Student: The target is an HTH marR-type domain-containing protein from Arthrobacter.

Target sequence: MTSATGNHLSDPEDLPMVDLLRRCSIYLAGVEKDLAEKAGLNTTDARALALIVEADAGVEAFSPRVLADVLDVSTASMTAVTDRLEKAGLVERRPNIADRRKICLHPTSHGSAVHVHIQSGLRETITESLAPLSAQDSDAFHRGLRALAQL

Starting minibinder: SFKFFVKKIKDKFKDGVKDLKEENGDAFEKLEEKGFDKKLEEVLDQAIEFAKEDGSEKLIENAAKDILYYLKKALKKAQ

Here is the predicted structure of the unmutated complex.
């Protein structure tokens, strides 16, 4: 029984996992888009708001330039995003205390509430999708996700 | 009934904040000086207003949990 095993390449073990992760990414992006639209935001605006709120929760703040780099958008696009969020009463531009020439982005309480609402919807959707799993399988899945995310 | 549920979640949220204050005294004081704790209460109130439109008690409970988690994260940073 030497010929069949010696002549075949095995299936790539990680390719099905990569495909599944890609499909999950697309699915979650669609859910986020729907939740953001209910709040009057496009996806880029919602993601910018999320980053601004998360930084504030860590007692930090983004400049528009740094935020543009993180979101991988142009400076012009970031200005448009910031203007929309400020007009909607979700974020404020403030001078940096250490360098008054620089502007930092901070959420209003309204902006933080909008983000938490979107985040809660995402979490509920994930919880519902995973509800059929046993506790053991859910725990194994979480361990797998933590392994991938220990970046 | 919804109004009663909201009061229940707000009370649980306030209890959670009190527990974190007791556990993290010095760090909590630093955040209080910045108004971070009062901001989070306001965030919860507004998140509840959003959830009224959806009518989802689960979203309100999730929001309260997430906001307490943000407070825990800020406390770790302040230590």
């Amino acid at each position: 029984m030497t010929s069949a095993t010696g002549n075949h390449l095995s299936d790539p073990e990680d390719l099905p996992m990569v495909d599944l992760l890609r499909r999950c990414s697309i699915y979650l992006a669609g859910v986020e888009k729907d939740l953001a639209e209910k709040a009057g935001l496009n996806t880029t605006d919602a993601r910018a708001l999320a980053l601004i709120v998360e930084a504030d929760a860590g007692v930090e703040a983004f400049s528009p330039r740094v935020l543009a780099d993180v979101l991988d958008v142009s400076t012009a696009s970031m200005t448009a995003v910031t203007d929309r969020l400020e007009k909607a009463g979700l974020v404020e531009r403030r001078p940096n205390i250490a360098d008054r020439r620089k502007i930092c982005l901070h959420p209003t309480s309204h902006g933080s509430a909008v983000h938490v609402h979107i985040q809660s919807g995402l979490r509920e959707t994930i919880t519902e999708s995973l509800a059929p799993l046993s506790a053991q399988d859910s725990d194994a899945f979480h361990r797998g996700l933590r392994a991938l995310a220990q970046l | 009934s919804f109004k009663f549920f909201v009061k229940k979640i707000k009370d649980k949220f306030k209890d959670g904040v009190k527990d974190l204050k007791e556990e993290n005294g010095d760090a909590f004081e630093k955040l209080e000086e910045k108004g971070f704790d009062k901001k989070l209460e306001e965030v919860l109130d507004q998140a509840i207003e959003f959830a009224k439109e959806d009518g989802s008690e689960k979203l309100i409970e999730n929001a309260a949990k997430d906001i307490l988690y943000y407070l825990k994260k800020a406390l770790k940073k302040a230590q």

All structures and binding effects discussed here are predicted by computation, and none is measured.

What does K39H/D66M do to the binder?

Tutor: It outperforms the starting design in silico, and both substitutions are carried forward. In binder helix 3, K39 forms a salt bridge with target D56 and a hydrogen bond to the backbone of target P107; H39 instead hydrogen-bonds to target S109. In helix 4, D66 hydrogen-bonds to target Q119 and pairs with target R123, whereas M66 simply rests against Q119. Those two salt bridges appear dispensable, though neither substitution can take the credit alone.

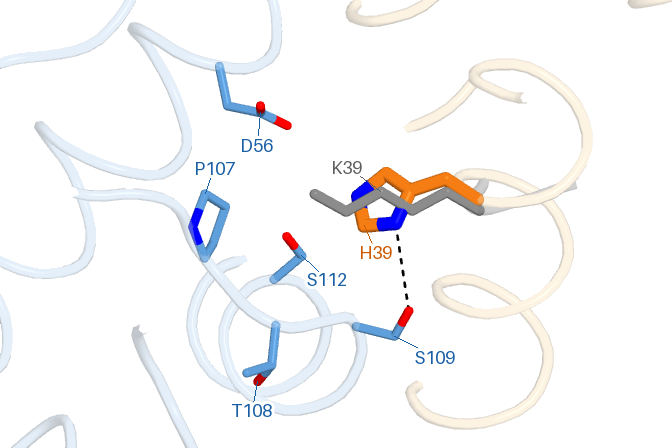
K39H near target D56, P107 and S109, with the old side chain gray, the new one orange and target residues blue. Dashes in these pictures mark polar contacts in a single prediction; some don't hold up in repeat predictions, and the text doesn't count them.

Student: How does S56N fare?

Tutor: It underperforms the best design so far by a wide margin. Binder S56 sits in a loop with no steady target contact, yet the mutant cannot be placed reliably on the target. The contacts do not explain this; perhaps the loop's shape depends on serine.

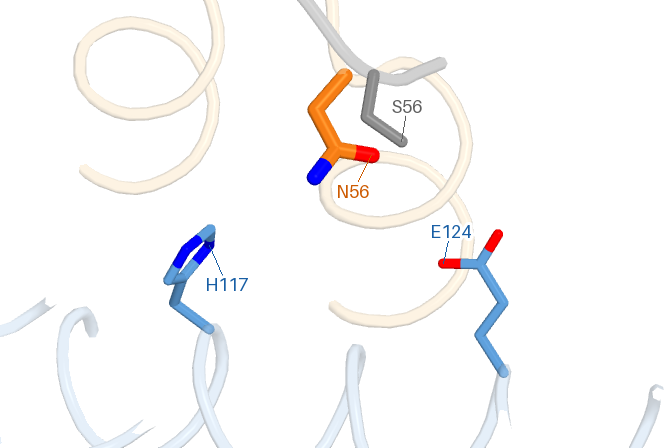
S56N laid onto the earlier design's pose, with target H117 and E124.

Student: What about Q46E?

Tutor: This mutant heavily underperforms in silico. Q46, in binder helix 3, lies against target S109 and H110 and hydrogen-bonds to H110, while with E46 the binding mode is uncertain. Glutamate has nearly the same shape but adds a charge and cannot donate a hydrogen bond, so the neutral amide probably matters.

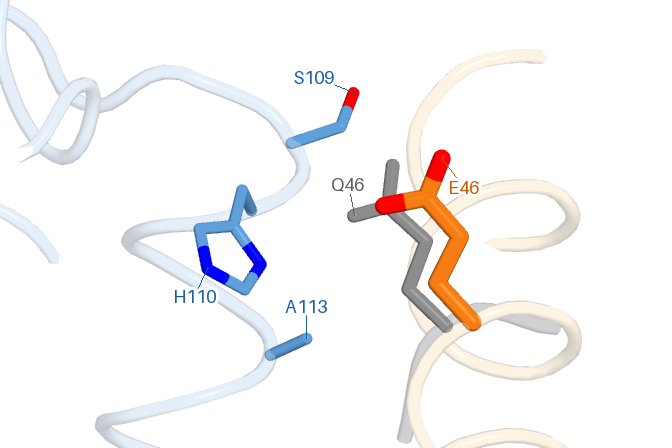
Q46E superimposed on the earlier design's pose, beside target S109, H110 and A113.

Student: And S56P/K77R?

Tutor: The pair underperforms in silico. Binder K77, in helix 4, touches target V59 and forms a salt bridge with target E60. Arginine keeps the charge and proline restricts the loop's backbone, but without a dependable model of the complex, their effects cannot be traced.

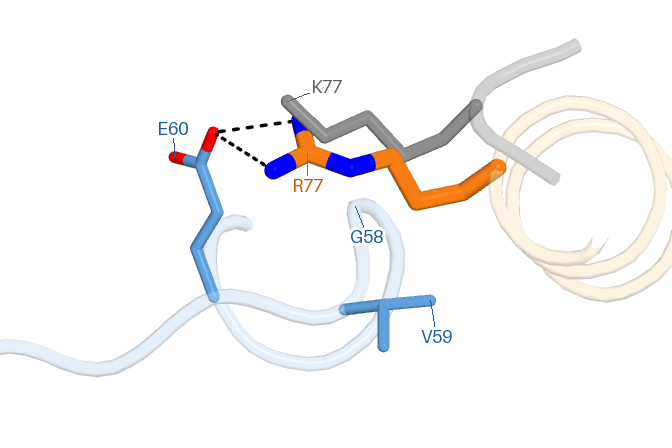
K77R with target G58, V59 and E60.

Student: What happens with V43T?

Tutor: It outperforms the best design so far in silico and is kept. In binder helix 3, V43 contacts target S109, S112 and A113, and T43 retains the last two. Nearby, binder Q46 gains a hydrogen bond to target S109, while binder H39 loses its own and settles against target P107 and T108. Binder K73 also loses a hydrogen bond to the backbone of target E54. Threonine is about valine's size, and its hydroxyl may better suit this serine-rich patch.

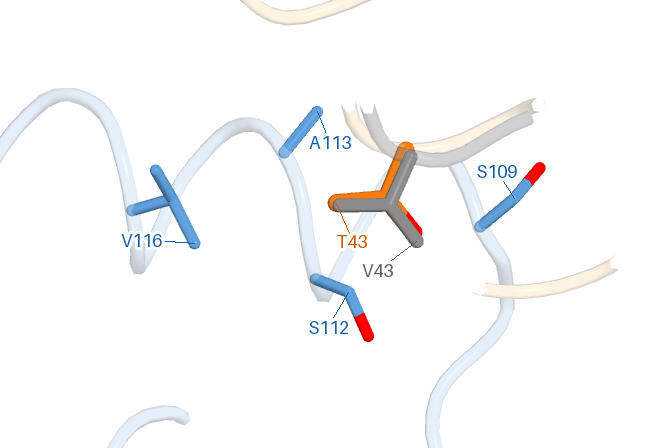
V43T facing target S109, S112, A113 and V116.

Student: How does Y70F compare?

Tutor: It comes out about level, so tyrosine stays. Y70, in binder helix 4, lies against target A57 and H115 and hydrogen-bonds to H115. F70 meets target V53, E54, A57 and V116 instead, and binder D54 loses its hydrogen bond to target H117. The new nonpolar contacts may offset the lost bonds, suggesting that the ring matters more than the hydroxyl.

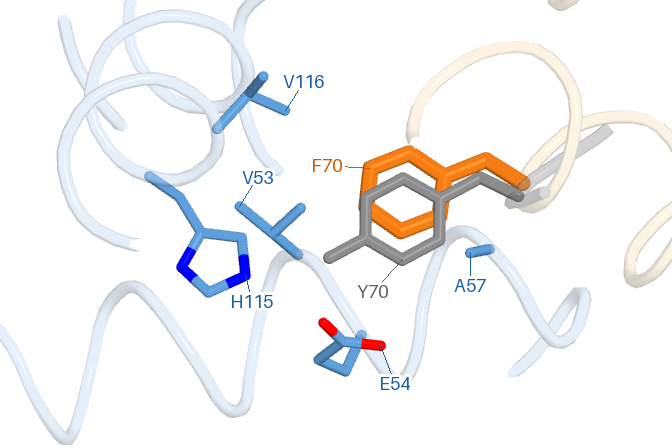
Y70F among target V53, E54, A57, H115 and V116.

Student: What comes of N62V/Y70W?

Tutor: In silico, it underperforms severely. N62, in binder helix 4, normally sits against target S120, but this mutant has no trustworthy placement. Valine removes a polar group and is less comfortable in helices, while tryptophan may be too large for the tyrosine's site. Either could be responsible.

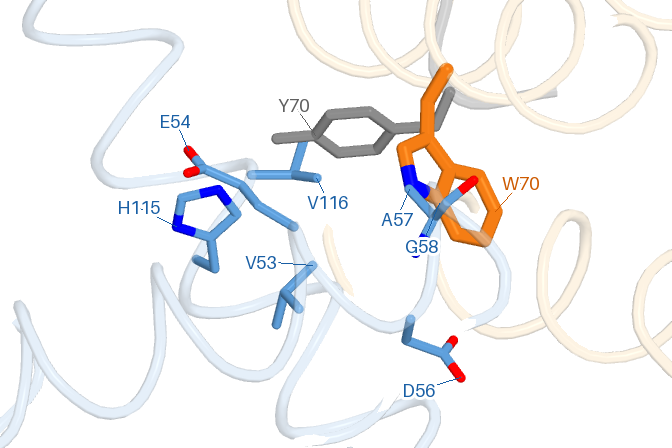
Y70W laid onto the earlier design's pose, near target V53, A57, H115 and V116.

Student: And H39M/N62R?

Tutor: It also falls far below the best design so far. Binder H39 contacts target P107, T108 and S109 and hydrogen-bonds to target S112, a role methionine is poorly equipped for. Arginine puts a long, charged side chain where binder N62 meets target S120. The mutant's predicted arrangement is too uncertain to show which matters.

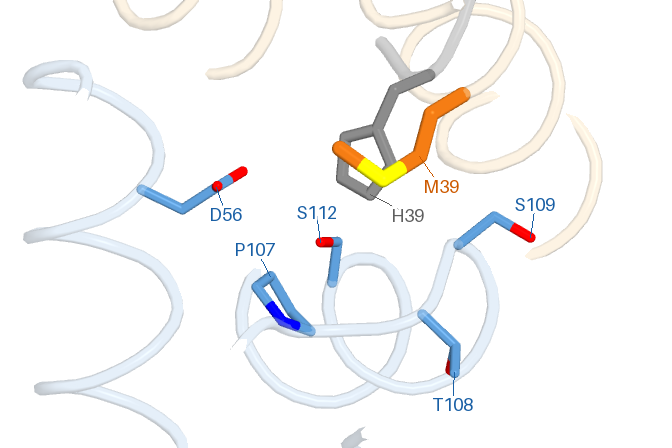
H39M beside target P107, T108, S109 and S112.

Student: What does N62M do?

Tutor: It greatly underperforms in silico. The contact between binder N62 and target S120 gives way to a complex with no well-defined geometry. Here position 62 is changed alone, and the result suggests that the spot beside S120 calls for a short, polar side chain.

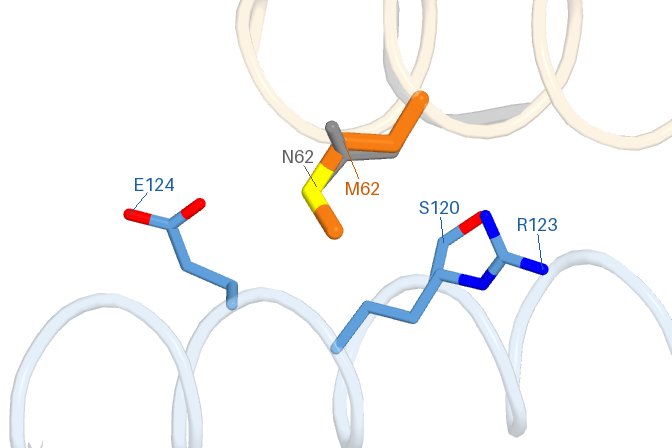
N62M overlaid on the earlier design's pose, with target S120, R123 and E124.

Student: How about M66Q?

Tutor: It roughly matches the best design so far, and methionine remains. Binder M66 now touches target V116, Q119 and R123, of which Q66 keeps only V116. Meanwhile, binder N62 reaches target R123, and binder K73 regains its bond to the backbone of target E54. Position 66 seems to accept either of these flexible, uncharged side chains.

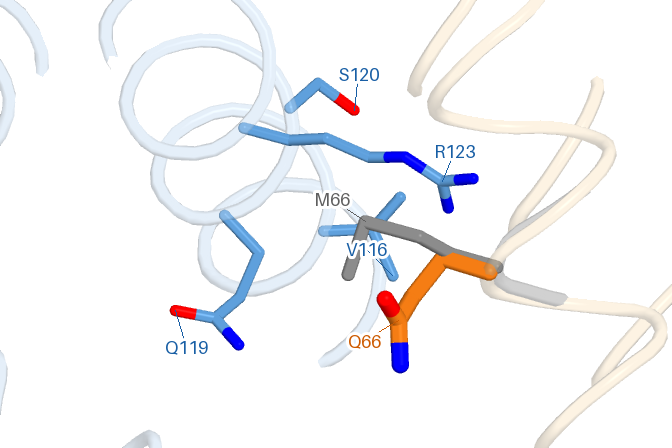
M66Q next to target V116, Q119, S120 and R123.

Student: What is the result for L59Y/K77A?

Tutor: The mutant underperforms by a large margin in silico. In binder helix 4, L59 rests on target S120, while K77 lies along target G58 and V59 and pairs with E60. The new contacts cannot be predicted reliably. Tyrosine may crowd its site and alanine cannot make the salt bridge, but the two effects are not separated.

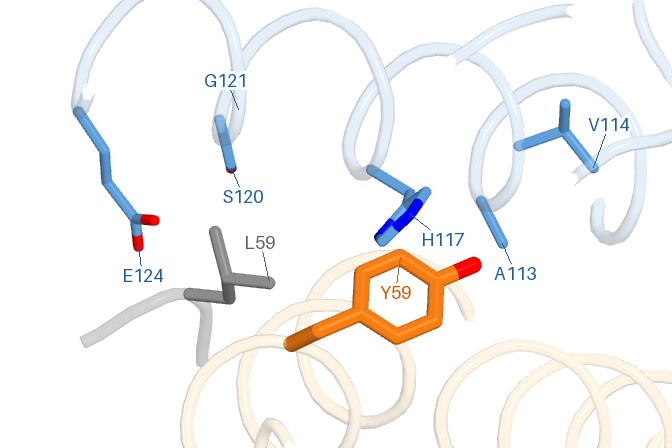
L59Y near target H117, S120, G121 and E124.

Student: And Y70K?

Tutor: It sharply underperforms in silico. Where the tyrosine sits against target A57 and H115, lysine only grazes target E54 and H115. Binder A74 gains a contact with target A57, but binder N62 and A63 lose target S120, and binder D54 loses target H117. Since phenylalanine is tolerated, a ring's broad surface probably helps seat helix 4 in a way that a thin, charged chain cannot.

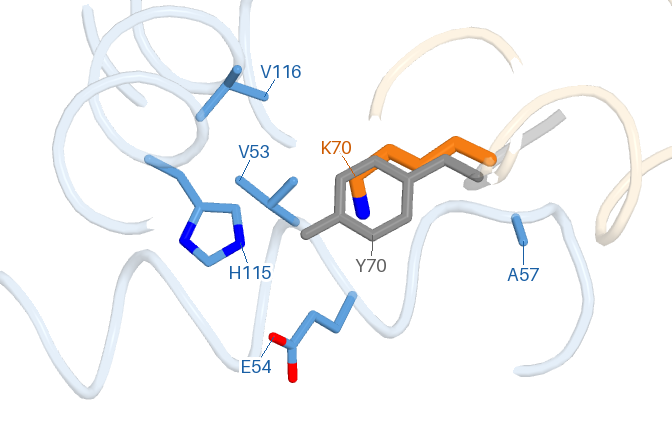
Y70K with target E54, A57, H115 and V116.

Student: Where does N62R/A74E land?

Tutor: Far behind the best design so far. Binder A74, in helix 4, is close enough to target A57 for a hydrogen bond between their backbones, so glutamate may lack room. Arginine again replaces the small amide beside target S120. Both explanations are tentative, as no convincing complex emerges.

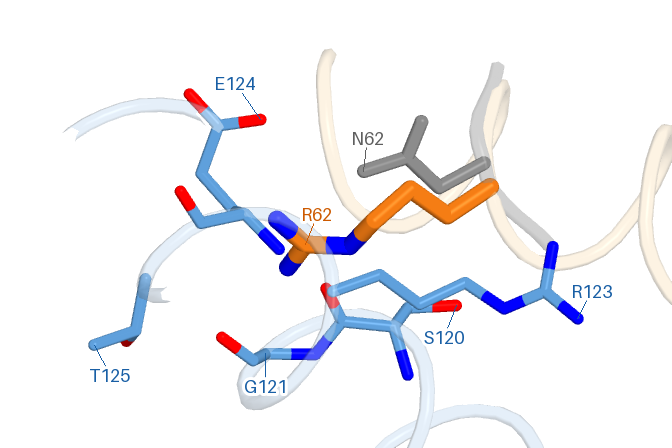
N62R laid onto the earlier design's pose, beside target S120, R123 and E124.

Student: What about L59K/K73Y?

Tutor: In silico, this pair strongly underperforms. Binder L59 contacts target S120, and binder K73, farther along helix 4, contacts target A57 and G58. Where their replacements sit is unresolved. Both mutants that replace L59 fare poorly, which hints that leucine is useful, but each carries another substitution.

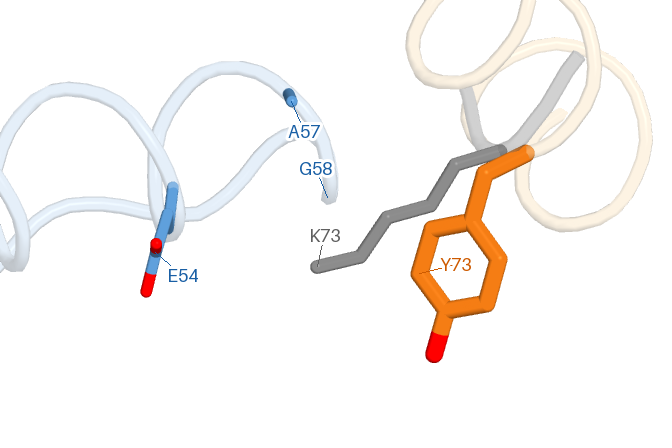
K73Y superimposed on the earlier design's pose, with target E54, A57 and G58.

Student: How does Q46E/K77R do?

Tutor: It underperforms in silico. Binder Q46 hydrogen-bonds to target S109 and H110; E46 stays against H110 and bonds to its backbone, but loses S109. Binder R77 keeps the salt bridge with target E60 and adds a hydrogen bond to the backbone of target G58. Elsewhere, binder K65 comes near the like-charged target R123, and binder D54 loses its bond to target H117. The drop is smaller than for Q46E alone, but T43 is now present too, so arginine cannot be credited with softening it.

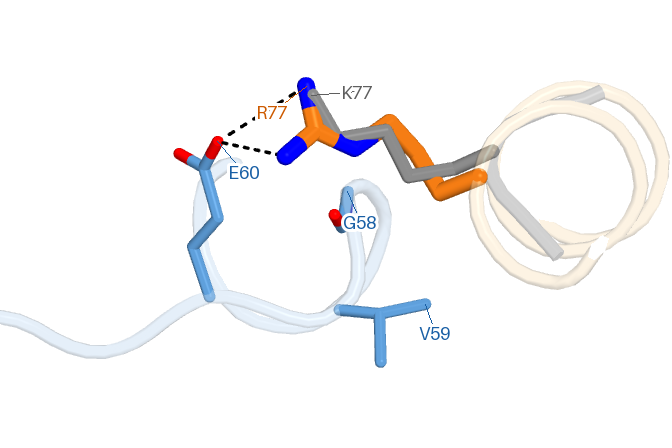
K77R alongside target G58, V59 and E60.

Student: And E42H/A47L?

Tutor: It underperforms the best design so far by a long way. In binder helix 3, position 42 only brushes target S109 with either side chain. Binder A47 hardly reaches target A113, whereas L47 presses against target V116 and H117. Binder H39 and Y70 gain contacts too, but binder Q46 loses its bond to target S109, and binder N62 leaves target S120. Leucine's bulk may shift the helices, although the charge lost at 42 could also matter.

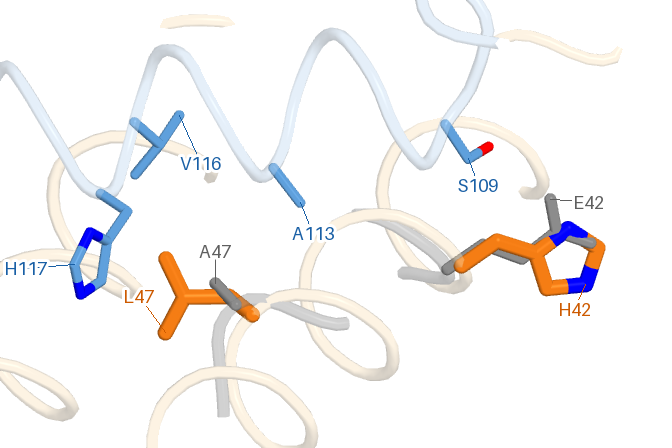
A47L and E42H with target S109, A113, V116 and H117.

Student: What does F36K/L40F do?

Tutor: This mutant outperforms in silico and becomes the best design so far. In binder helix 3, F36 lies against target D56 and A57, while K36 forms a salt bridge with D56 and hydrogen-bonds to its backbone. An amine plausibly suits that acidic residue better than a nonpolar ring does. Binder position 40 has no steady target contact before or after, but may contribute through the binder's own fold.

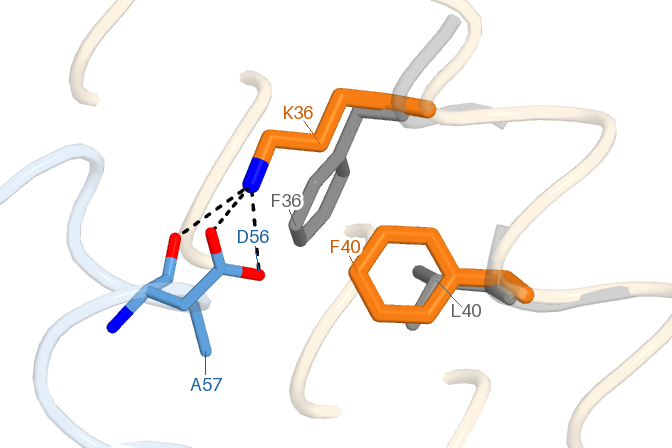
F36K and L40F with target D56 and A57.

Student: What about L44F/A78L?

Tutor: The pair outperforms the best design so far in silico, and both are carried forward. Near the end of binder helix 4, A78 has no lasting target contact, but L78 reaches target V59, as binder K34 and K36 now do too. Covering that nonpolar valine is a likely benefit. Binder position 44, in helix 3, makes no steady target contact either way, though an internal effect cannot be excluded.

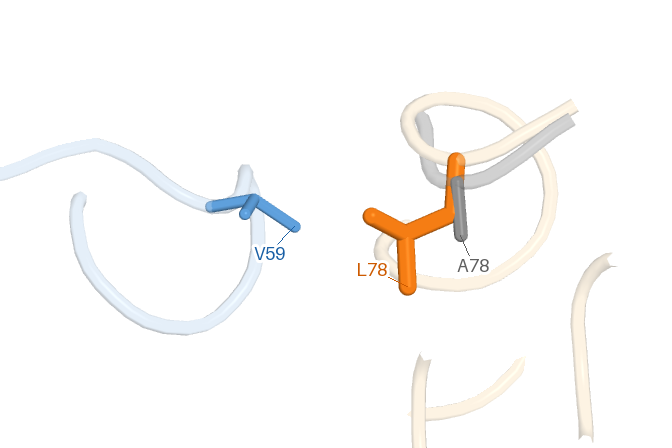
A78L beside target V59.

Student: How does K58Q fare?

Tutor: It performs about the same in silico, so lysine stays. Both side chains, in binder helix 4, lie against target E124, suggesting that the positive charge is not essential. Binder S56 gains a hydrogen bond to E124 and binder M66 a contact with target S120, without a clear net benefit.

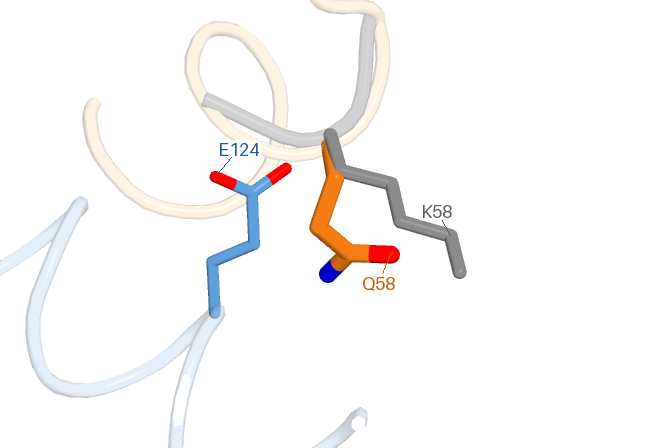
K58Q beside target E124.

Student: Which design is best overall?

Tutor: The one carrying F36K/K39H/L40F/V43T/L44F/D66M/A78L. It far outperforms the starting design in silico, and its interface is predicted with confidence.

Final sequence: SFKFFVKKIKDKFKDGVKDLKEENGDAFEKLEEKGKDKHFEETFDQAIEFAKEDGSEKLIENAAKMILYYLKKALKKLQ

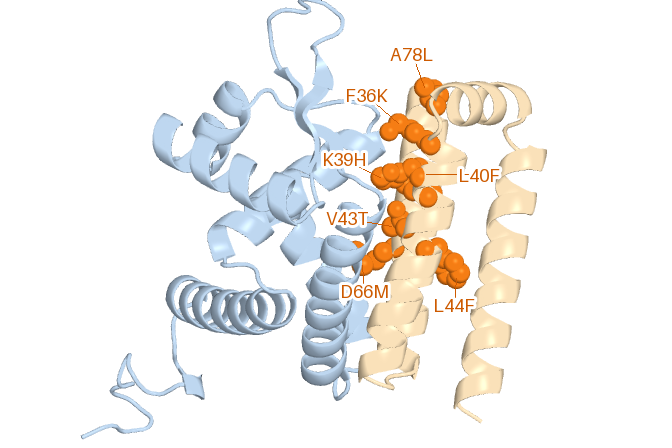
The whole final complex, with the target pale blue, the binder pale orange and side chains that differ from the start as orange spheres.

Student: What does this target want from a binder?

Tutor: The predictions favor two binder helices laid along the target helix running from S109 to E124 and reaching the target patch from E54 to E60.

On binder helix 3, they favor polar side chains, H39, T43 and Q46, opposite target P107 to A113. Binder F50 covers target H110, A113, V114 and H117, though no mutant tests it. On binder helix 4, they favor a short, polar N62 against target S120, probably with L59 beside it, a flexible uncharged residue at 66, and tyrosine or phenylalanine at 70. At the edge, the best design pairs binder K36 and K77 with target D56 and E60, and sets the nonpolar binder L78 against target V59.

The clearest things to avoid in the binder are glutamate at 46, methionine at 62, lysine at 70 and asparagine at loop position 56. With less certainty, because those substitutions come in pairs, the predictions also disfavor larger residues at binder A47 and A74, where the two proteins already lie close together.